# Designing a minibinder against phosphoribosylanthranilate isomerase

The target was a bacterial phosphoribosylanthranilate isomerase, possibly a single domain of it.

Target sequence: MDPYAQQKLEVYKIANLKIMAVNLNNYYEIKDTLDKNGIDSILYGSLGASVYIGNFREFDDIDLLVDKDLVESRWPELKEIMTKEGFSVLDEKEHEFINSKGVKIAFAGNNVLERDRICTLDTGVVEIEKNGKKIRTITKDAFINAYLFSSTDGYRKEKRGRSDLDIVDSLRKLQ

The site spanned the target's N-terminal helix, from Tyr4 to Ala15, the loop after it, and strands and loops between Gly86 and Lys104. The binder had 76 residues in three helices.

Starting binder: SDEEDKEELQFLAILILVADAAVNEGNDERAERLLERIKELAKKLEGTPYAKQVKELVKIAVEIYKEYREQKRKRQ

Backbone model:
């Protein structure tokens, strides 16, 4: 590993990433693009939870839920939209994009909400206004369900279990 | 154009960083996809003015691949 330490420094230099944590302003920009293309999106993941909790960490990516078709049969359409917006596909299977500023966006089908018993689309999705901007996300109770599911499901989730439960505690204290 | 080739060189370096992270996390399927994509992009860029920099990046990608194979071998 260390015999190539100098060469790894060169990789970082060429990448020229100041991998910046994503924030709601990055979300607003992508939401505007998706809306103009007729694509409804739901802010999910830890950036979405931060709408309720506040900034409880640095957020690595923007998780967006869209119609399942956009990550399946219509994936080429979504790729074209994102490429025109300056993003490159980072991972085809995970439906991830990154731009030259280091902003990462991951798409998934909104069917996961019902599949994983997080919420239904008609009762668990809300629009929240913050600083004159509209955020389309899921309810506080749905985020609790999402993090409880994440904390107990599968082998990979074991590595995040305690952190997810801390998020649940923070969400539960909001009343 | 030269600016486009430079941007793709930057993206090649980004892919290498992401692949290294996938290997260190033990995410074999992601590592496989990223390493193959690195190979394809590196071939594309060999015919550009950045071929020397591509060769240096490829050396590091080869080391990441060797580490990936070693970790995978230990898990079997």
């Amino acid at each position: 590993m260390d015999p190539y330490a100098q060469q790894k420094l060169e990789v970082y230099k060429i990448a020229n990433l100041k991998i910046m944590a994503v924030n709601l302003n990055n979300y607003y920009e992508i939401k505007d693009t998706l809306d103009k293309n007729g694509i409804d999106s739901i802010l999910y993941g830890s950036l979405g939870a931060s709408v309720y909790i506040g900034n409880f960490r640095e957020f690595d990516d923007i998780d967006l839920l869209v119609d399942k078709d956009l990550v399946e049969s219509r994936w080429p359409e979504l790729k074209e939209i994102m490429t025109k917006e300056g993003f490159s596909v980072l991972d085809e299977k995970e439906h991830e994009f990154i731009n030259s500023k280091g902003v990462k966006i991951a798409f998934a089908g909104n069917n996961v909400l019902e599949r994983d018993r997080i919420c239904t689309l008609d009762t668990g999705v809300v629009e929240i206004e913050k600083n004159g901007k509209k955020i389309r996300t899921i309810t506080k109770d749905a985020f609790i369900n999402a993090y409880l599911f994440s904390s107990t499901d599968g082998y990979r989730k074991e590595k995040r279990g305690r952190s997810d439960l801390d998020i649940v505690d923070s969400l539960r204290k909001l009343q | 154009s030269d600016e486009e080739d430079k941007e793709e060189l930057q993206f090649l370096a980004i892919l290498i960083l992401v692949a290294d992270a996938a290997v260190n996390e033990g995410n074999d399927e992601r590592a496989e996809r990223l390493l193959e994509r690195i190979k394809e992009l590196a071939k594309k860029l060999e015919g550009t003015p950045y071929a020397k920099q591509v060769k240096e990046l490829v050396k590091i990608a080869v080391e990441i691949y060797k580490e990936y194979r070693e970790q995978k071998r230990k898990r079997q």

Nothing was made or assayed, so all structures and outcomes here are computed. Each step applied replacements to the parent, the best binder so far.

## Step 1: p.Ile14Val and p.Asp20Arg

The p.Ile14Val and p.Asp20Arg variant kept roughly the parent's predicted binding strength. In a shifted pose, binder residue 14 exchanged the target's Ala15, Leu17 and Ile98 for Ser100. The longer arginine reached target Tyr4 and hydrogen-bonded to Gln7. Gains and losses may have cancelled, and the parent stayed.

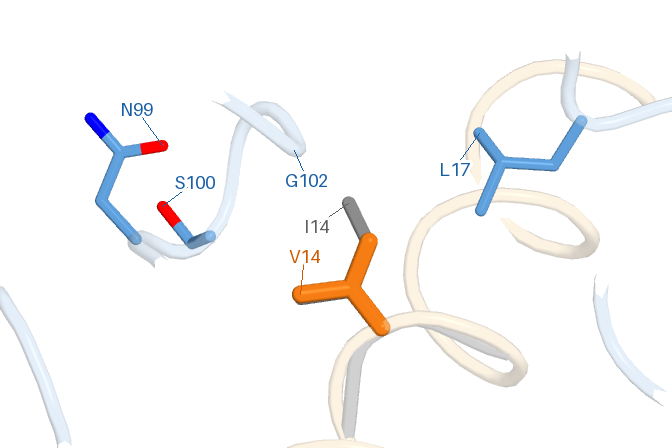
p.Ile14Val near target Leu17 and Ser100, with the old binder overlaid on the new pose (old side chain gray, new orange, target blue). Throughout, dashed lines are the polar contacts of just the one model drawn; some don't hold up in repeat predictions, and the text doesn't count them.

## Step 2: p.Leu57Tyr

p.Leu57Tyr was expected to weaken binding and was dropped. In helix 3, the leucine had rested against the target's Val11 and Ile14, whereas the variant could not be placed reliably. A large ring may fit this aliphatic patch poorly.

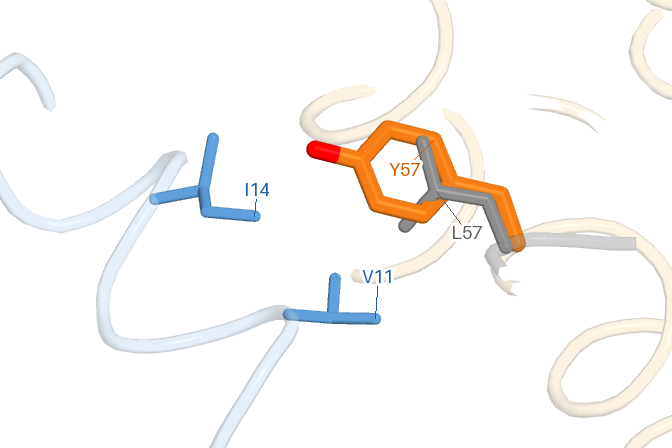
p.Leu57Tyr beside target Val11 and Ile14.

## Step 3: p.Glu63Gln

Introducing p.Glu63Gln raised predicted binding, giving a new parent. The glutamine kept the glutamate's contact with target Tyr4 and added a hydrogen bond to target Gln7. An amide can donate as well as accept hydrogen bonds, which plausibly helped.

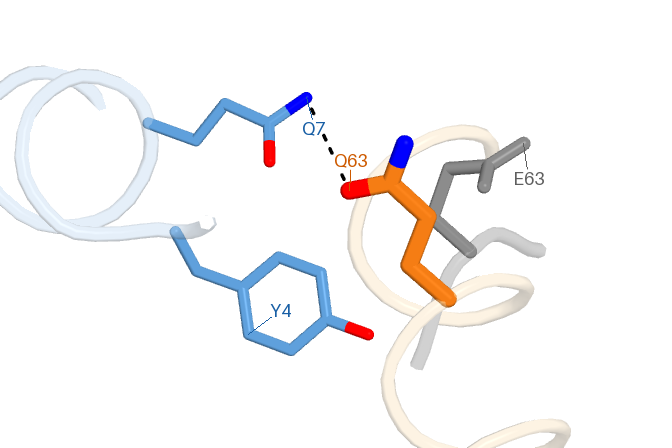
p.Glu63Gln beside target Tyr4 and Gln7.

## Step 4: p.Leu9Gln and p.Arg30Gln

For p.Leu9Gln with p.Arg30Gln, the computed verdict was strongly detrimental, and both were discarded. Binder residue 9 left target Ile14 for a hydrogen bond to the Ala15 backbone as the pose moved. In helix 2, Arg30 had formed salt bridges with target Asp91 and Glu96, while the neutral glutamine found no lasting partner. That loss was a likely cause, though it was not isolated.

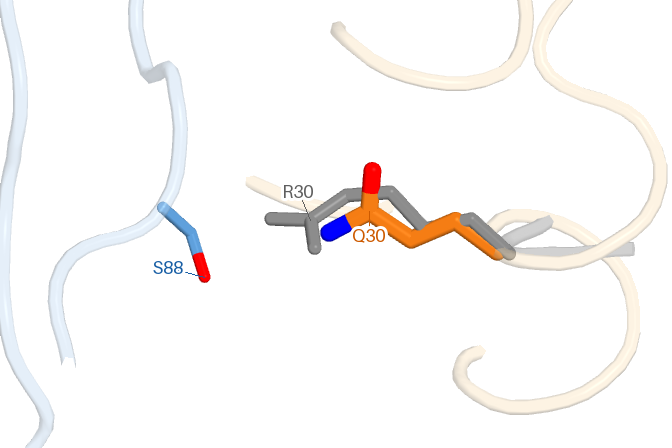
p.Arg30Gln with target Ser88, the old binder overlaid on the new pose.

## Step 5: p.Ile14Leu

The p.Ile14Leu variant lost predicted strength against the parent and was set aside. The leucine held target Leu17 but traded Ile98 for Ala15. Its different branching may have suited this parent less well, although step 1 had lost Ile98 at no net cost.

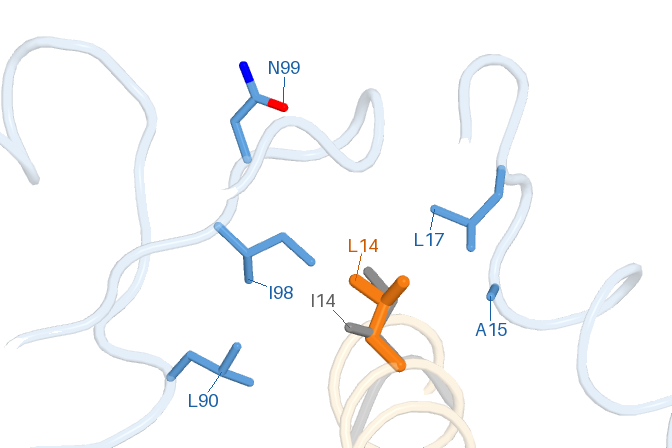
p.Ile14Leu among target Ala15, Leu17 and Ile98.

## Step 6: p.Phe11Ile, p.Val18Tyr and p.Leu34Ile

Together, p.Phe11Ile, p.Val18Tyr and p.Leu34Ile were expected to improve binding greatly, and all were carried forward. Binder Ile11 kept target Ser88 and added Asn99 and Ser100. Where valine had met only target Leu90, Tyr18 also reached Met20, Ile98 and Lys104. Binder Ile34 settled against Leu90, which the leucine had only grazed. Fuller coverage of the strands probably explained the gain, but no single replacement could be credited.

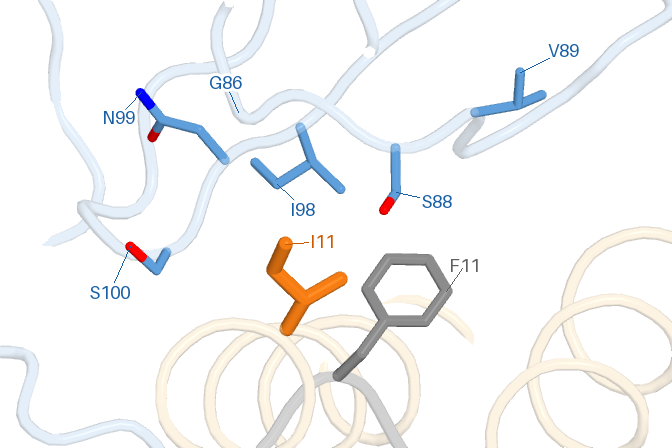
p.Phe11Ile beside target Ser88, Asn99 and Ser100.

## Step 7: p.Tyr18Arg, p.Gln53Tyr and p.Leu57Arg

Introducing p.Tyr18Arg, p.Gln53Tyr and p.Leu57Arg lowered predicted binding, so the parent stood. Binder Arg18 formed a salt bridge with target Asp60 but lay near the positive Lys104. Binder Tyr53 hydrogen-bonded to target Glu10, and Arg57 to Gln7, at the price of the leucine's contacts with Val11 and Ile14. Repulsion and lost hydrophobic packing may have outweighed the new polar bonds.

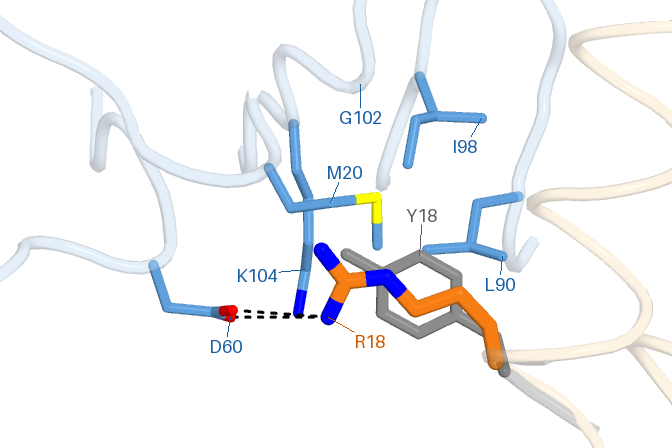
p.Tyr18Arg among target Asp60, Leu90, Ile98 and Lys104.

## Step 8: p.Glu7Val and p.Arg30Lys

The p.Glu7Val and p.Arg30Lys pair was computed to be detrimental and was not kept. Binder residue 7 still touched target Ser100, but the lysine lost the salt bridges to target Asp91 and Glu96, and the pose changed. Positive charge alone seemed insufficient, perhaps because arginine's broad guanidinium group spans neighbouring carboxylates better.

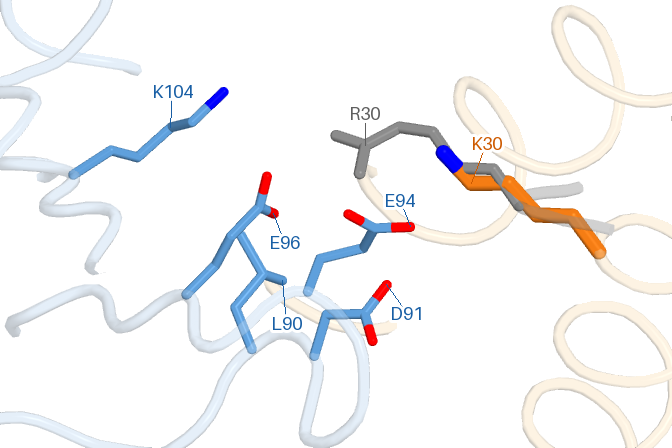
p.Arg30Lys near target Asp91, Glu94 and Glu96.

## Step 9: p.Glu56Phe

The p.Glu56Phe variant about matched the parent's modelled strength and did not displace it. The ring removed a negative charge near target Glu10 and lay against Glu10, Val11 and Ile14. Elsewhere, binder Ile16 lost target Val11 and binder Gln63 lost a hydrogen bond to Tyr4, possibly offsetting the gain.

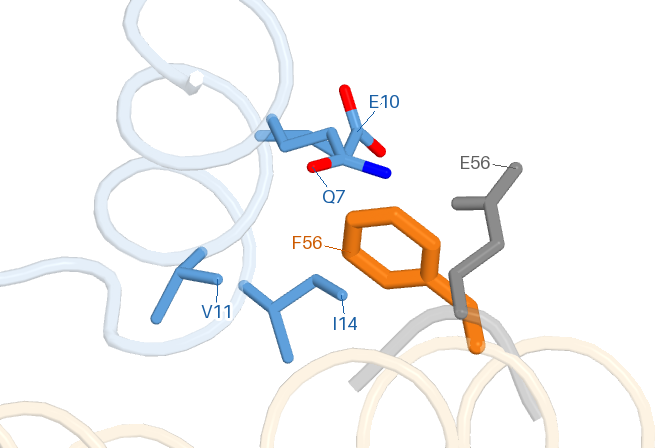
p.Glu56Phe beside target Glu10, Val11 and Ile14.

## Step 10: p.Ile11Asp and p.Tyr18Gln

p.Ile11Asp with p.Tyr18Gln was expected to weaken binding severely and was rejected. No dependable pose emerged. The binder's isoleucine had covered target Ser88, Asn99 and Ser100, and its tyrosine Met20, Leu90, Ile98 and Lys104. A carboxylate and an amide are costly to shield from water and presumably could not replace that packing.

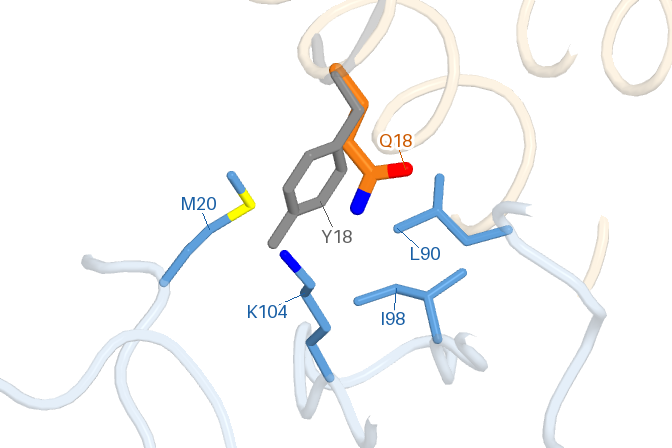
p.Tyr18Gln with target Met20, Leu90, Ile98 and Lys104, the variant overlaid on the parent's pose.

## Step 11: p.Leu9Pro and p.Leu15Tyr

Introducing p.Leu9Pro and p.Leu15Tyr sharply lowered predicted binding, and neither was retained. Binder Tyr15 extended beyond target Leu90 to Val89 and Ile98, with a hydrogen bond to the Val89 backbone. However, the proline nearly lost the leucine's contact with target Ile14, and binder Ile11, Tyr18 and Leu57 all lost contacts. Proline may have distorted helix 1, or the tyrosine may have crowded the interface.

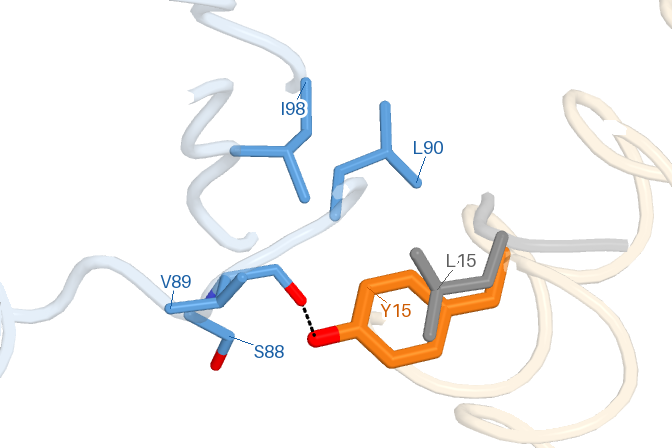
p.Leu15Tyr beside target Val89, Leu90 and Ile98.

## Step 12: p.Ile14Leu and p.Leu15Val

For p.Ile14Leu with p.Leu15Val, the computed verdict was beneficial, and this variant became the parent. Binder Leu14 kept target Leu17, Ile98 and Ser100 and added Gly102, while Val15 still met Leu90. Binder Gln10 gained a hydrogen bond to the target's Asn16 backbone. Since p.Ile14Leu alone had fared worse in step 5, its effect apparently depended on the smaller neighbour, the step 6 replacements, or both.

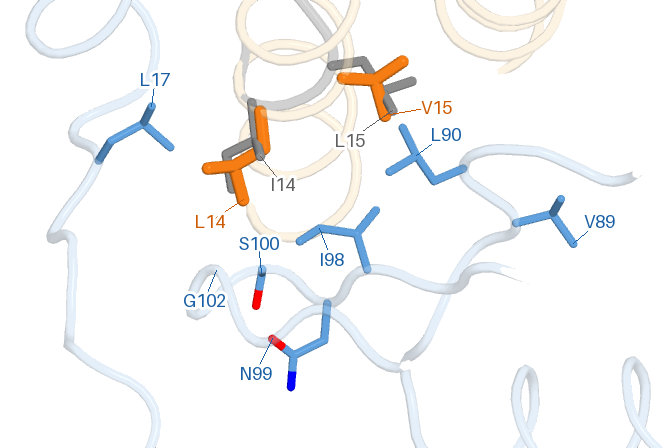
p.Ile14Leu and p.Leu15Val among target Leu17, Leu90, Ile98, Ser100 and Gly102.

## Step 13: p.Tyr18Phe

The p.Tyr18Phe variant fell far below the parent in predicted strength and was dropped. The tyrosine had lain against target Leu90 and Lys104, and without its hydroxyl no reliable pose was found. The hydroxyl may suit the polar surroundings of Lys104, but no hydrogen bond was seen, so the contacts did not explain so large an effect.

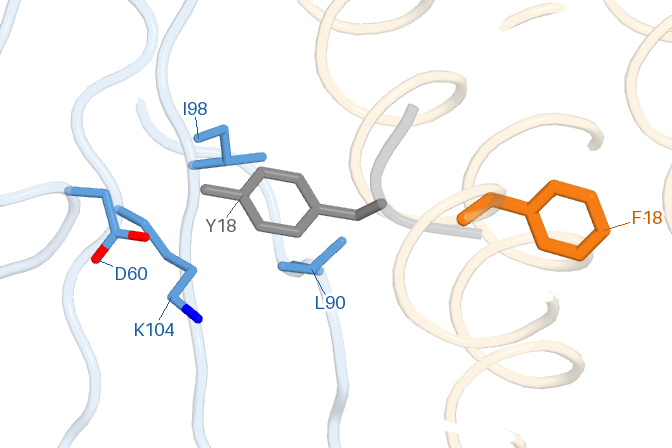
p.Tyr18Phe near target Asp60, Leu90 and Lys104, the variant overlaid on the parent's pose.

## Step 14: p.Glu7Gln, p.Arg30Tyr and p.Ile64Glu

p.Glu7Gln, p.Arg30Tyr and p.Ile64Glu together were expected to weaken binding markedly, leaving the parent in place. Binder residue 7 kept target Ser100, and Glu64 gained a hydrogen bond to target Gln7. Binder Tyr30 lay across target Asp91, Glu94 and Glu96, hydrogen-bonding to the last, but could not form the arginine's salt bridges. Binder Glu29 also lost its bridge to target Lys93. The missing charge pairing probably contributed.

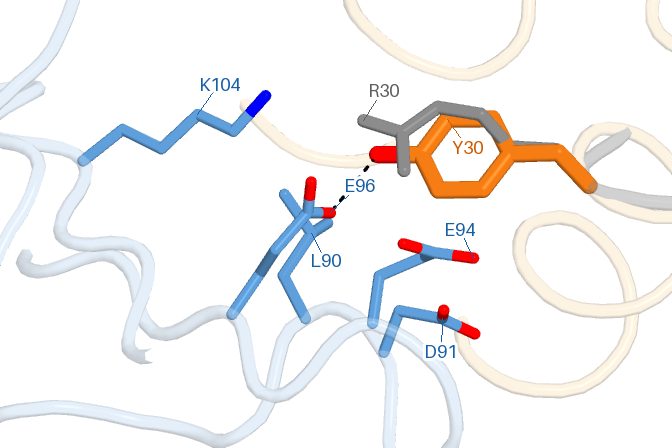
p.Arg30Tyr beside target Asp91, Glu94 and Glu96.

## Step 15: p.Ala13Leu and p.Leu57Phe

Introducing p.Ala13Leu and p.Leu57Phe lowered predicted binding steeply, and both were discarded. Binder Ala13 had touched target Leu17, and Leu57 the target's Val11 and Ile14, but the variant had no convincing pose. Extra bulk at either position could have been responsible, and the ring at 57 recalled step 2.

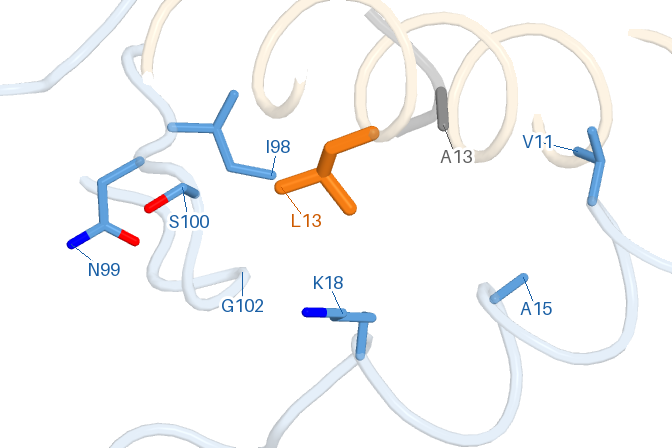
p.Ala13Leu near target Val11, Ala15 and Ile98.

## The final design

The best binder came from step 12 and carried p.Phe11Ile, p.Ile14Leu, p.Leu15Val, p.Val18Tyr, p.Leu34Ile and p.Glu63Gln. It was predicted to bind far better than the starting design, with a confidently modelled interface.

Final binder: SDEEDKEELQILALVILYADAAVNEGNDERAERILERIKELAKKLEGTPYAKQVKELVKIAVQIYKEYREQKRKRQ

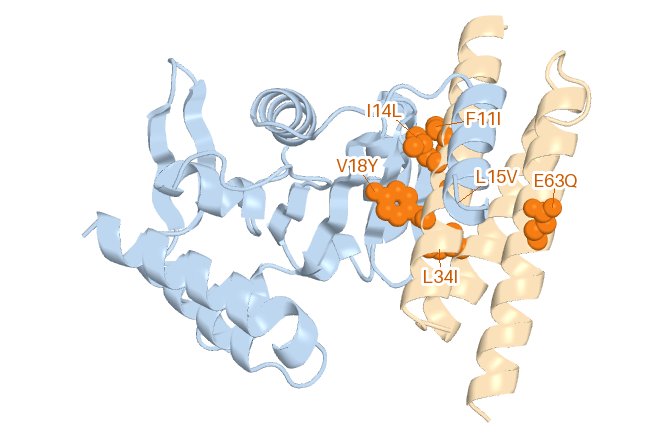
The final complex, with the target pale blue, the binder pale orange and side chains changed from the start as orange spheres.

## What this target wants

Against the target's strands and adjoining loops, the predictions favored aliphatic side chains at binder positions 11, 14, 15 and 34, with tyrosine specifically at 18. Beside target Asp91 and Glu96, they favored arginine at binder position 30, supported by Arg33. Every variant that replaced Arg30 fared worse, although each carried other changes.

Along the target's N-terminal helix, they favored leucine at binder position 57, against Val11 and Ile14. Glutamine at binder position 63 helped when introduced, though it was not among the final contacts.

The predictions argued against rings or arginine at binder position 57 and against removing the hydroxyl of Tyr18. Less certainly, they disfavored a charge at 11, a proline in helix 1 and extra bulk at 13 or 15. New hydrogen bonds did not reliably make up for lost packing or salt bridges.